The starting design was a 76-residue minibinder against dihydrofolate reductase from Alcaligenaceae. All structures and binding effects here were computed, not measured, and the predictions could be mistaken.

Target sequence: MPPGPPIRLVVAYTDNRVIGRDGAMPWRLPADLAHFKRSTLGHPIIMGRKTWLSLGRPLPGRRNLVLSRDPAFAAPGAEHHATLEAALASCAQADLVCVIGGEQVFRLALPLADELIATEIHADLDGDTWFPPLPAGQWRETERLPQPPENGLAYDFVTYRRVPGTQAA

Starting design: DYLSDEFSEEEKEAAEELIEFVLNNPNLNEKFDKAEAFAKRFGIKNPQAFGVMVLLVRDSKEELQKVVKSFLKAAQ

Predicted complex (target, then binder):
Amino acid sequence: MPPGPPIRLVVAYTDNRVIGRDGAMPWRLPADLAHFKRSTLGHPIIMGRKTWLSLGRPLPGRRNLVLSRDPAFAAPGAEHHATLEAALASCAQADLVCVIGGEQVFRLALPLADELIATEIHADLDGDTWFPPLPAGQWRETERLPQPPENGLAYDFVTYRRVPGTQAA
Amino acid sequence: DYLSDEFSEEEKEAAEELIEFVLNNPNLNEKFDKAEAFAKRFGIKNPQAFGVMVLLVRDSKEELQKVVKSFLKAAQ
Repeated sequence: MPPGPPIRLVVAYTDNRVIGRDGAMPWRLPADLAHFKRSTLGHPIIMGRKTWLSLGRPLPGRRNLVLSRDPAFAAPGAEHHATLEAALASCAQADLVCVIGGEQVFRLALPLADELIATEIHADLDGDTWFPPLPAGQWRETERLPQPPENGLAYDFVTYRRVPGTQAA
Repeated sequence: DYLSDEFSEEEKEAAEELIEFVLNNPNLNEKFDKAEAFAKRFGIKNPQAFGVMVLLVRDSKEELQKVVKSFLKAAQ
């Protein structure tokens, strides 16, 4: 029973852990978009239906895998999978798999993930979707790169790695 | 010619202008502003999503052309 490829979560969240509002990001951080591209390019990206709809089309240079339990859901230019497990199984040949949201997909993936590439935005913003808290003792911060403020927001690029032996699967 | 006769001359000219601006301007916020203005001008329903996608592919003329065509067609 070999383990699957490593799972990387890629996310930006505020001090109050907001990741979205009304299907969009409630901030504008162009440098974070570049960081997101660097973190995901060349790897499969797994996302939920709402995140797919917010992009409006597939991201190039990456397999786009969209989770929806609706068998009639169509994602032109992407792969549809009913479950996270099915999507991960389809990625068995990949060196790394990225999960990019939304809230429910992050909740499903967090117990399984090996690495978290986070952008931590130092503001409290209104939102309607959130990134779950990291379970105590399971994650170690390994890198924090403060960024020049952008559009009035201070933020850091942060890497967390799973403490060995704490994965759910 | 990535835009066909189903697009107006105004759409074609504006798309070329946007793509050249994005490829040649170093300022990411100005690229984002230009993209959102284009989206609003031509009835693209989610200007932020368009702007995000333009920034994600900003280094490739071919990918910019595909993005612009796709979002314009969806707005028709």

The binder's helix 3 laid V52, M53, L55 and L56 across a largely hydrophobic target patch that included P30, L33, F36, L55 and L59. A target arginine flanked it on each side. Target R28 met F32, D33 and E36 of binder helix 2, while target R57 lay against V67, S70 and F71 of binder helix 4.

## Variant 1: V52→F

Binder V52, in helix 3, rested against target L33. Predicted affinity for V52→F was flagged as sharply down, and the starting design remained the parent. The ring reached both L33 and L55 of the target, but binder L56 lost its contact with target L33. The larger side chain probably crowded a site that valine already fitted.

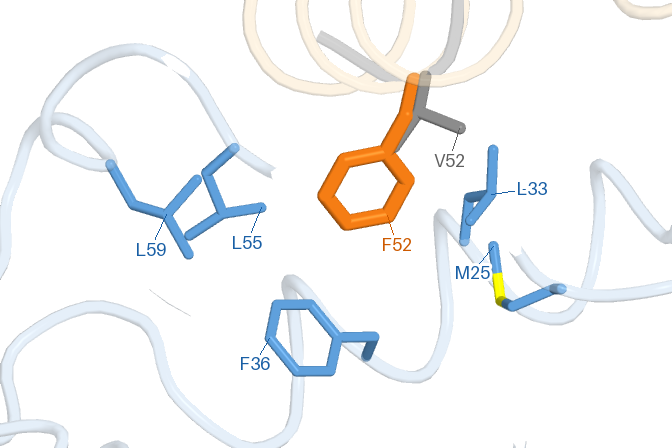
V52→F near target M25, L33, F36, L55 and L59, with the old side chain in gray, the new one in orange and target residues in blue. In every panel, a dashed line is a polar contact in that particular model; the discussion ignores those that don't recur across predictions.

## Variant 2: N27→F + A49→M

Binder loop residue N27 had no lasting target contact, and A49 in helix 3 only grazed target S54. The pair rendered the binder more potent in predicted binding, and it became the parent. M49 settled against target A24, S54 and L55, while F27 found no partner. Nearby, binder N46 gained a hydrogen bond to the target G23 backbone and binder Q48 met target A24, though a few contacts elsewhere lapsed. Methionine plausibly filled space that alanine had left empty, but neither change was tried alone.

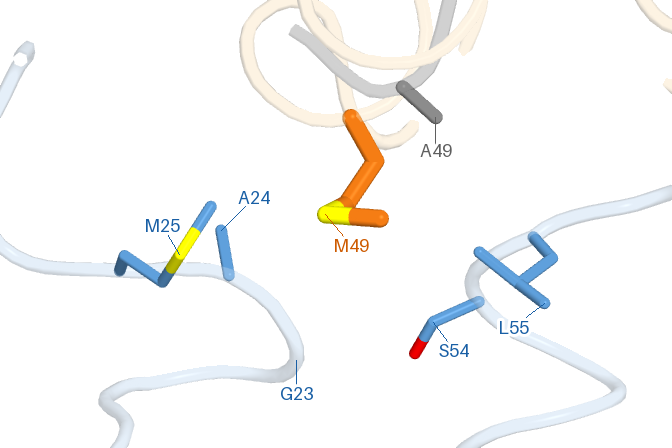
A49→M with target G23, A24, M25, S54 and L55.

## Variant 3: L28→T + N29→Q + S70→E

Binder loop residue L28 touched target P30. N29 in helix 2 made hydrogen bonds with target R28 and N151, and S70 in helix 4 made one with target R57. With all three changed, binding was expected to be severely compromised, so the parent was kept. The variant could not be placed reliably on the target, leaving no contacts to show which change was responsible.

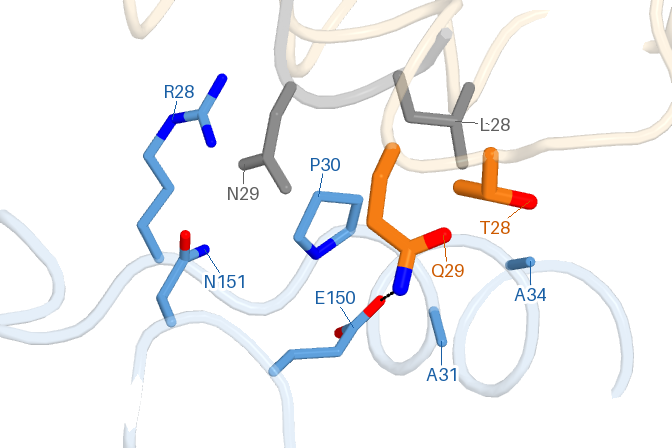
N29→Q and L28→T with target R28, P30, A31, A34, E150 and N151.

## Variant 4: E36→Y

Binder E36, in helix 2, formed a salt bridge with target R28. Against this target, E36→Y was predicted to be unfavorable and was dropped. Tyrosine made no consistent contact, and binder S70 lost its hydrogen bond to target R57. Removing a negative charge from beside target R28 was the likely cost.

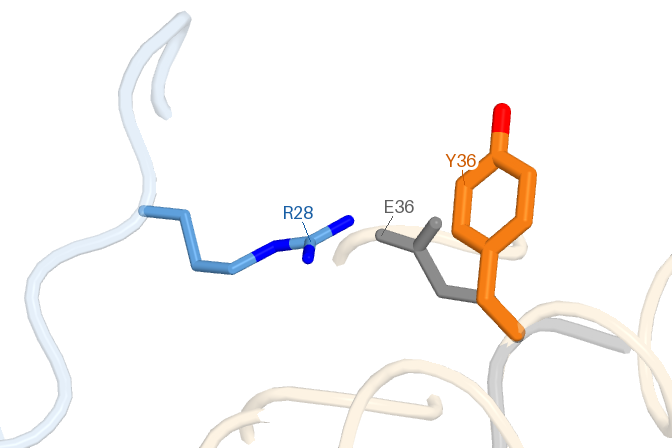
E36→Y beside target R28.

## Variant 5: K31→A

Binder K31 sat in helix 2 with no regular partner on the target. K31→A left the design a stronger predicted binder and was carried forward. Alanine did not engage the target either, although contact with target M25 passed from binder Q48 to V52. The contacts did not clearly explain the gain.

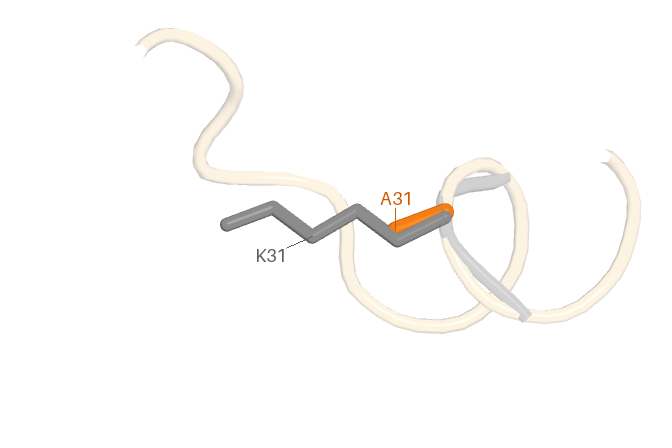
K31→A, with no target residue near enough to draw.

## Variant 6: N29→M

Binder N29 held a backbone hydrogen bond with target R28 and another hydrogen bond with target N151. The computed affinity for N29→M came back down, and the parent stood. Methionine lay against target P30 and N151 with neither bond intact. Binder F32 picked up target P30 and binder M53 reached target R57, while binder V52 left target M25. In this parent, the added packing apparently did not repay the lost polar contacts.

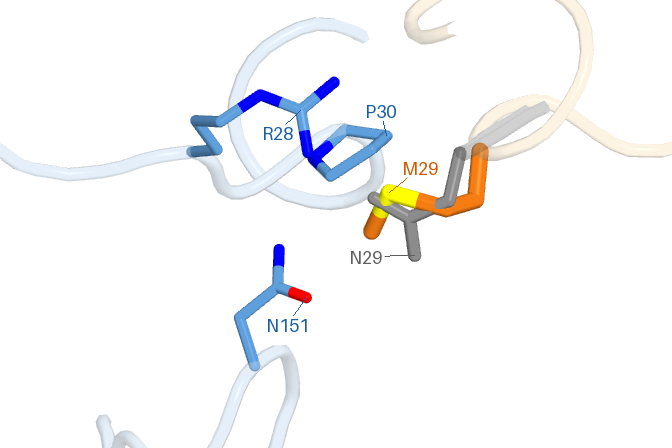
N29→M with target R28, P30 and N151.

## Variant 7: M53→D

Binder M53, in helix 3, nestled against target L55 and L59. M53→D rendered the binder far less potent in the prediction and was discarded. No dependable binding arrangement emerged. A short, charged side chain between two leucines would probably have to shed water without finding a polar partner.

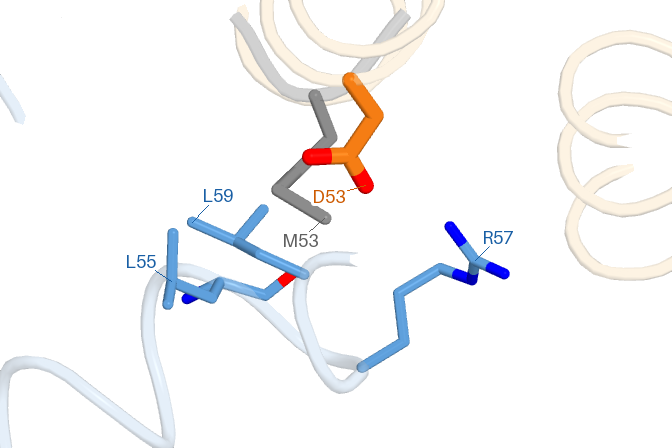
M53→D with target L55, R57 and L59.

## Variant 8: M53→L

The same methionine, spanning target L55 and L59, was next changed to leucine. This would probably compromise binding, according to the prediction, and M53 was retained. Leucine kept only target L55. Binder helix 4 also lost the S70 hydrogen bond to target R57 and the F71 contact with target G56, although binder L56 regained a backbone hydrogen bond with target K37. Leucine's shape may have shifted how the neighboring helices sat.

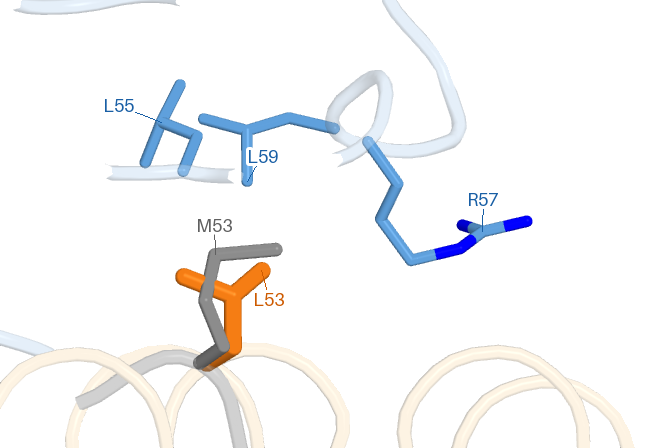
M53→L with target L55, R57 and L59.

## Variant 9: F32→R

The ring of binder F32, in helix 2, leaned on target R28. The modelled effect of F32→R on target binding was unfavorable, so the parent was unchanged. The new arginine still touched target R28 but brought two positive charges together. Binder N29 lost its bond with that residue, and binder L55 lost target P30. Repulsion was a likely cause.

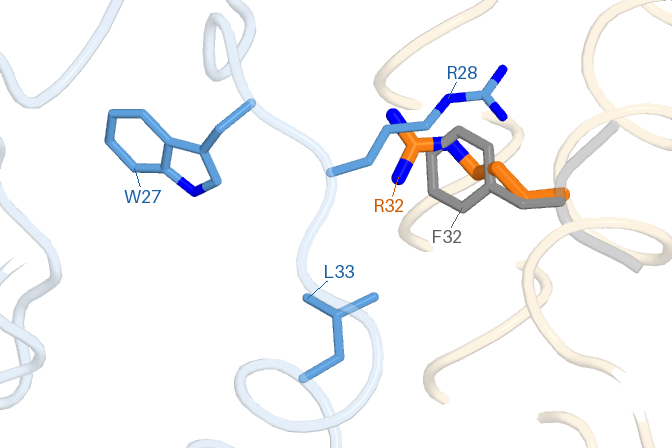
F32→R with target W27, R28 and L33.

## Variant 10: F32→D + E63→D + K66→W

Binder F32 contacted target R28. In helix 4, E63 touched target P60, and K66 lay against the similarly charged target R57. These changes left a much weaker predicted binder and were not kept. D32 formed a salt bridge with target R28 and touched target P30, D63 stayed on target P60, and W66 only brushed target R57. Binder M49 and V52 lost target A24 and M25, respectively. Better charge pairing seemed unable to offset poorer packing, though no single change could be blamed.

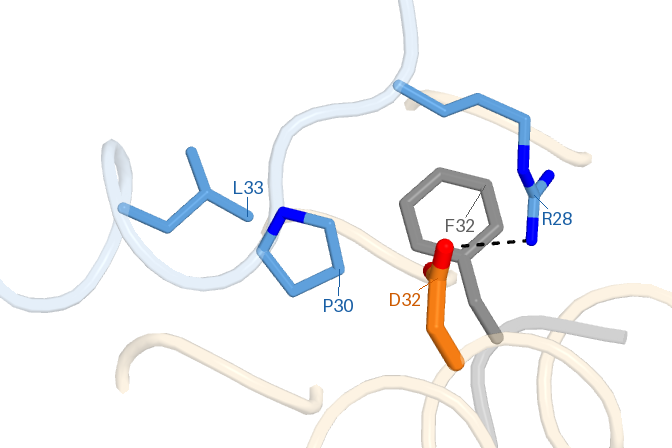
F32→D with target R28, P30 and L33.

## Variant 11: N29→M + K66→E + V67→D

Binder N29 was hydrogen-bonded to target R28 and N151, while K66 and V67 in helix 4 both touched target R57. Predicted affinity for the trio was flagged as down, and the parent stayed. M29 again traded its hydrogen bonds for contact with target P30 and N151. Target R57 kept contact with binder E66 and gained salt bridges from binder D67 and E63, but lost its bond to binder S70. N29→M alone had already set this parent back, and the added acids evidently did not rescue it.

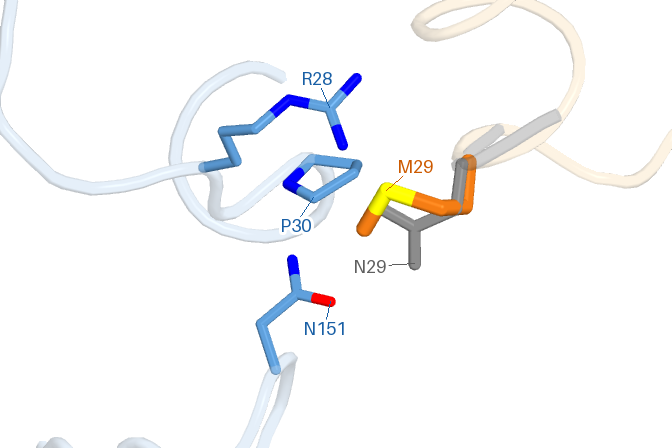
N29→M beside target R28, P30 and N151.

## Variant 12: L28→T + N29→M + R58→S

Binder L28 rested on target P30, binder N29 bonded to target R28 and N151, and binder loop residue R58 had no stable contact. Together the changes rendered the binder more potent in computed binding, making this the new parent.

T28 only skimmed target P30, M29 covered target R28, P30 and N151, and S58 stayed unengaged. Binder F27 now reached target L33 and A34, and binder F32 also met target L33. The salt bridge from binder D33 to target R28 disappeared, as did the like-charge approach of binder K66 to target R57. The smaller threonine may have let the loop settle and bring F27 in, but the changes were not separated. Both L28→T and N29→M had appeared in poorer variants, so context seemed to matter.

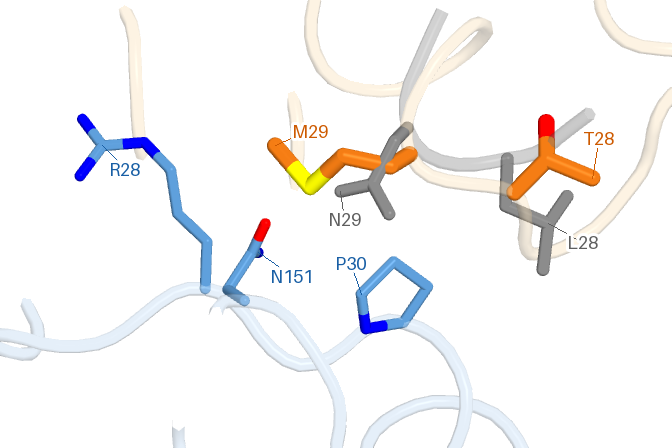
N29→M and L28→T with target R28, P30 and N151.

## Variant 13: M53→V

Binder M53 still spanned target L55 and L59. With valine in its place, predicted binding was essentially untouched, and the parent was kept. Valine contacted only target L55, just as leucine had in an earlier parent. Losing target L59 therefore seemed insufficient to explain leucine's setback; side-chain shape or the different parent may have mattered.

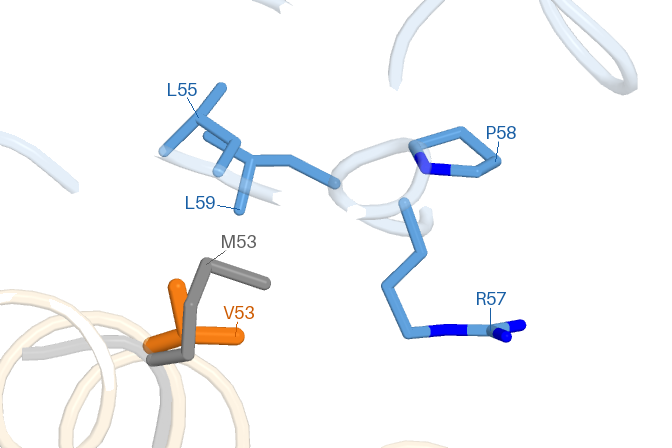
M53→V with target L55, R57, P58 and L59.

## Variant 14: E36→D

Binder E36 both lay against target R28 and formed a salt bridge with it. E36→D had no appreciable predicted effect on target binding and was not adopted. The shorter acid scarcely reached the arginine, but binder D33 recovered its salt bridge there and binder F32 added a backbone hydrogen bond. These neighbors probably compensated while the local negative charge was preserved.

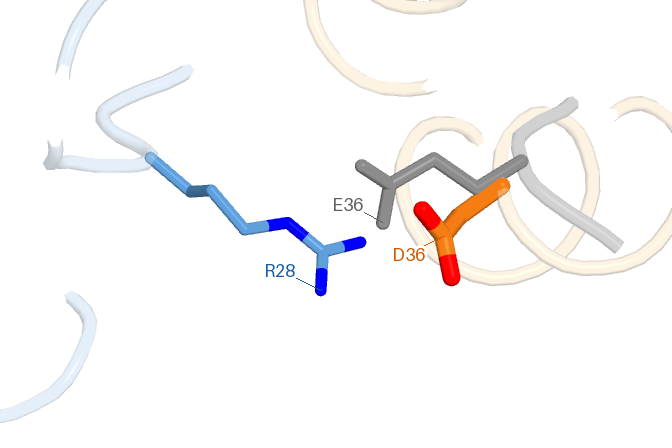
E36→D beside target R28.

## Variant 15: M49→T + M53→V + E63→V

Binder M49 contacted target A24, S54 and L55, binder M53 touched target L55 and L59, and binder E63 met target P60. The combination left a weaker binder in the prediction and was set aside. T49 kept target L55 and hydrogen-bonded to the target S54 backbone, but lost target A24. V53 made only glancing contacts, and V63 stayed on target P60. Binder N46 and Q48 lost the contacts that had arrived with M49. As M53→V alone had been neutral, shortening residue 49 was a plausible cause, though it was not isolated.

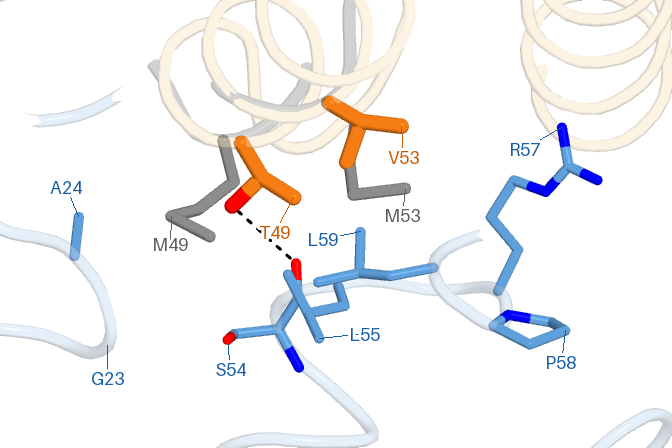
M49→T and M53→V with target residues including G23, A24, S54, L55 and L59.

## Variant 16: D59→G + F71→G

Binder loop residue D59 formed a salt bridge with target K37, and F71 in helix 4 lightly touched target L55, G56 and R57. Computed affinity for the pair read flat, so the parent stood. G59 hardly reached target K37 and G71 had no persistent contact. Binder L56 lost its bond to target K37, while binder D33 regained its bridge to target R28. The removed contacts were perhaps minor, or offset by that gain.

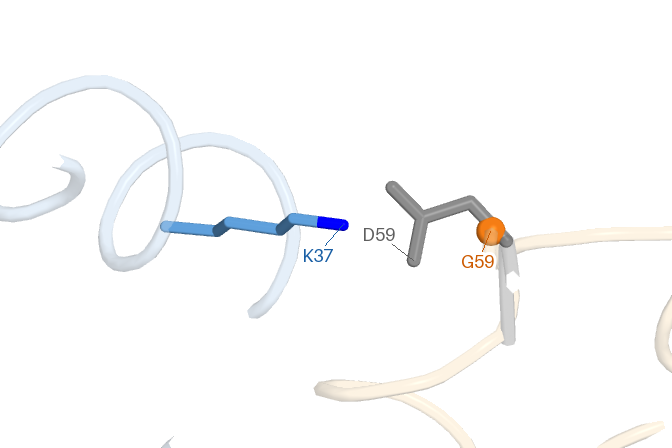
D59→G beside target K37.

## The resulting design

Variant 12 was the best overall, with predicted binding far better than at the start. It carried N27→F + L28→T + N29→M + K31→A + A49→M + R58→S.

Final sequence: DYLSDEFSEEEKEAAEELIEFVLNNPFTMEAFDKAEAFAKRFGIKNPQMFGVMVLLVSDSKEELQKVVKSFLKAAQ

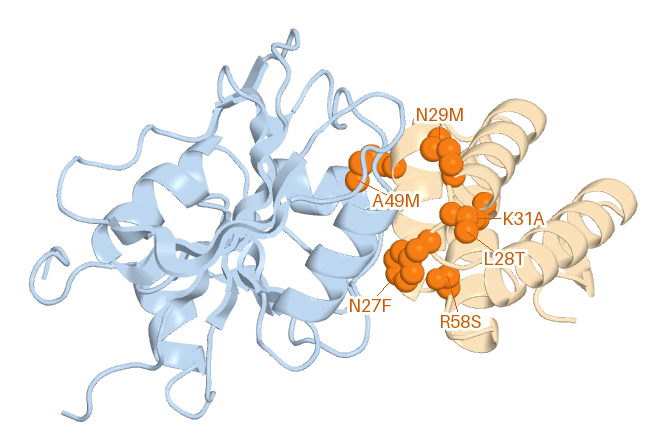
The whole final complex, with the target in pale blue, the binder in pale orange and side chains that differ from the start as orange spheres.

The predictions favored a hydrophobic face on binder helix 3: a long methionine at 49 reaching target A24, S54 and L55, a compact valine at 52, and methionine or valine at 53. Binder L55 and L56 completed this face but were never varied. Beside it, binder F27, M29 and F32 covered target R28, P30, L33 and A34, although M29 was favored only together with T28 and S58. An acid of either length suited binder position 36, near target R28, and alanine was preferred to lysine at 31.

The predictions argued against a bulky ring at binder position 52, aspartate or leucine at 53, arginine at 32 and tyrosine at 36. Variants that introduced new acids to pair with the target's arginines did not improve on their parents, whereas broader nonpolar packing accompanied most of the predicted gains.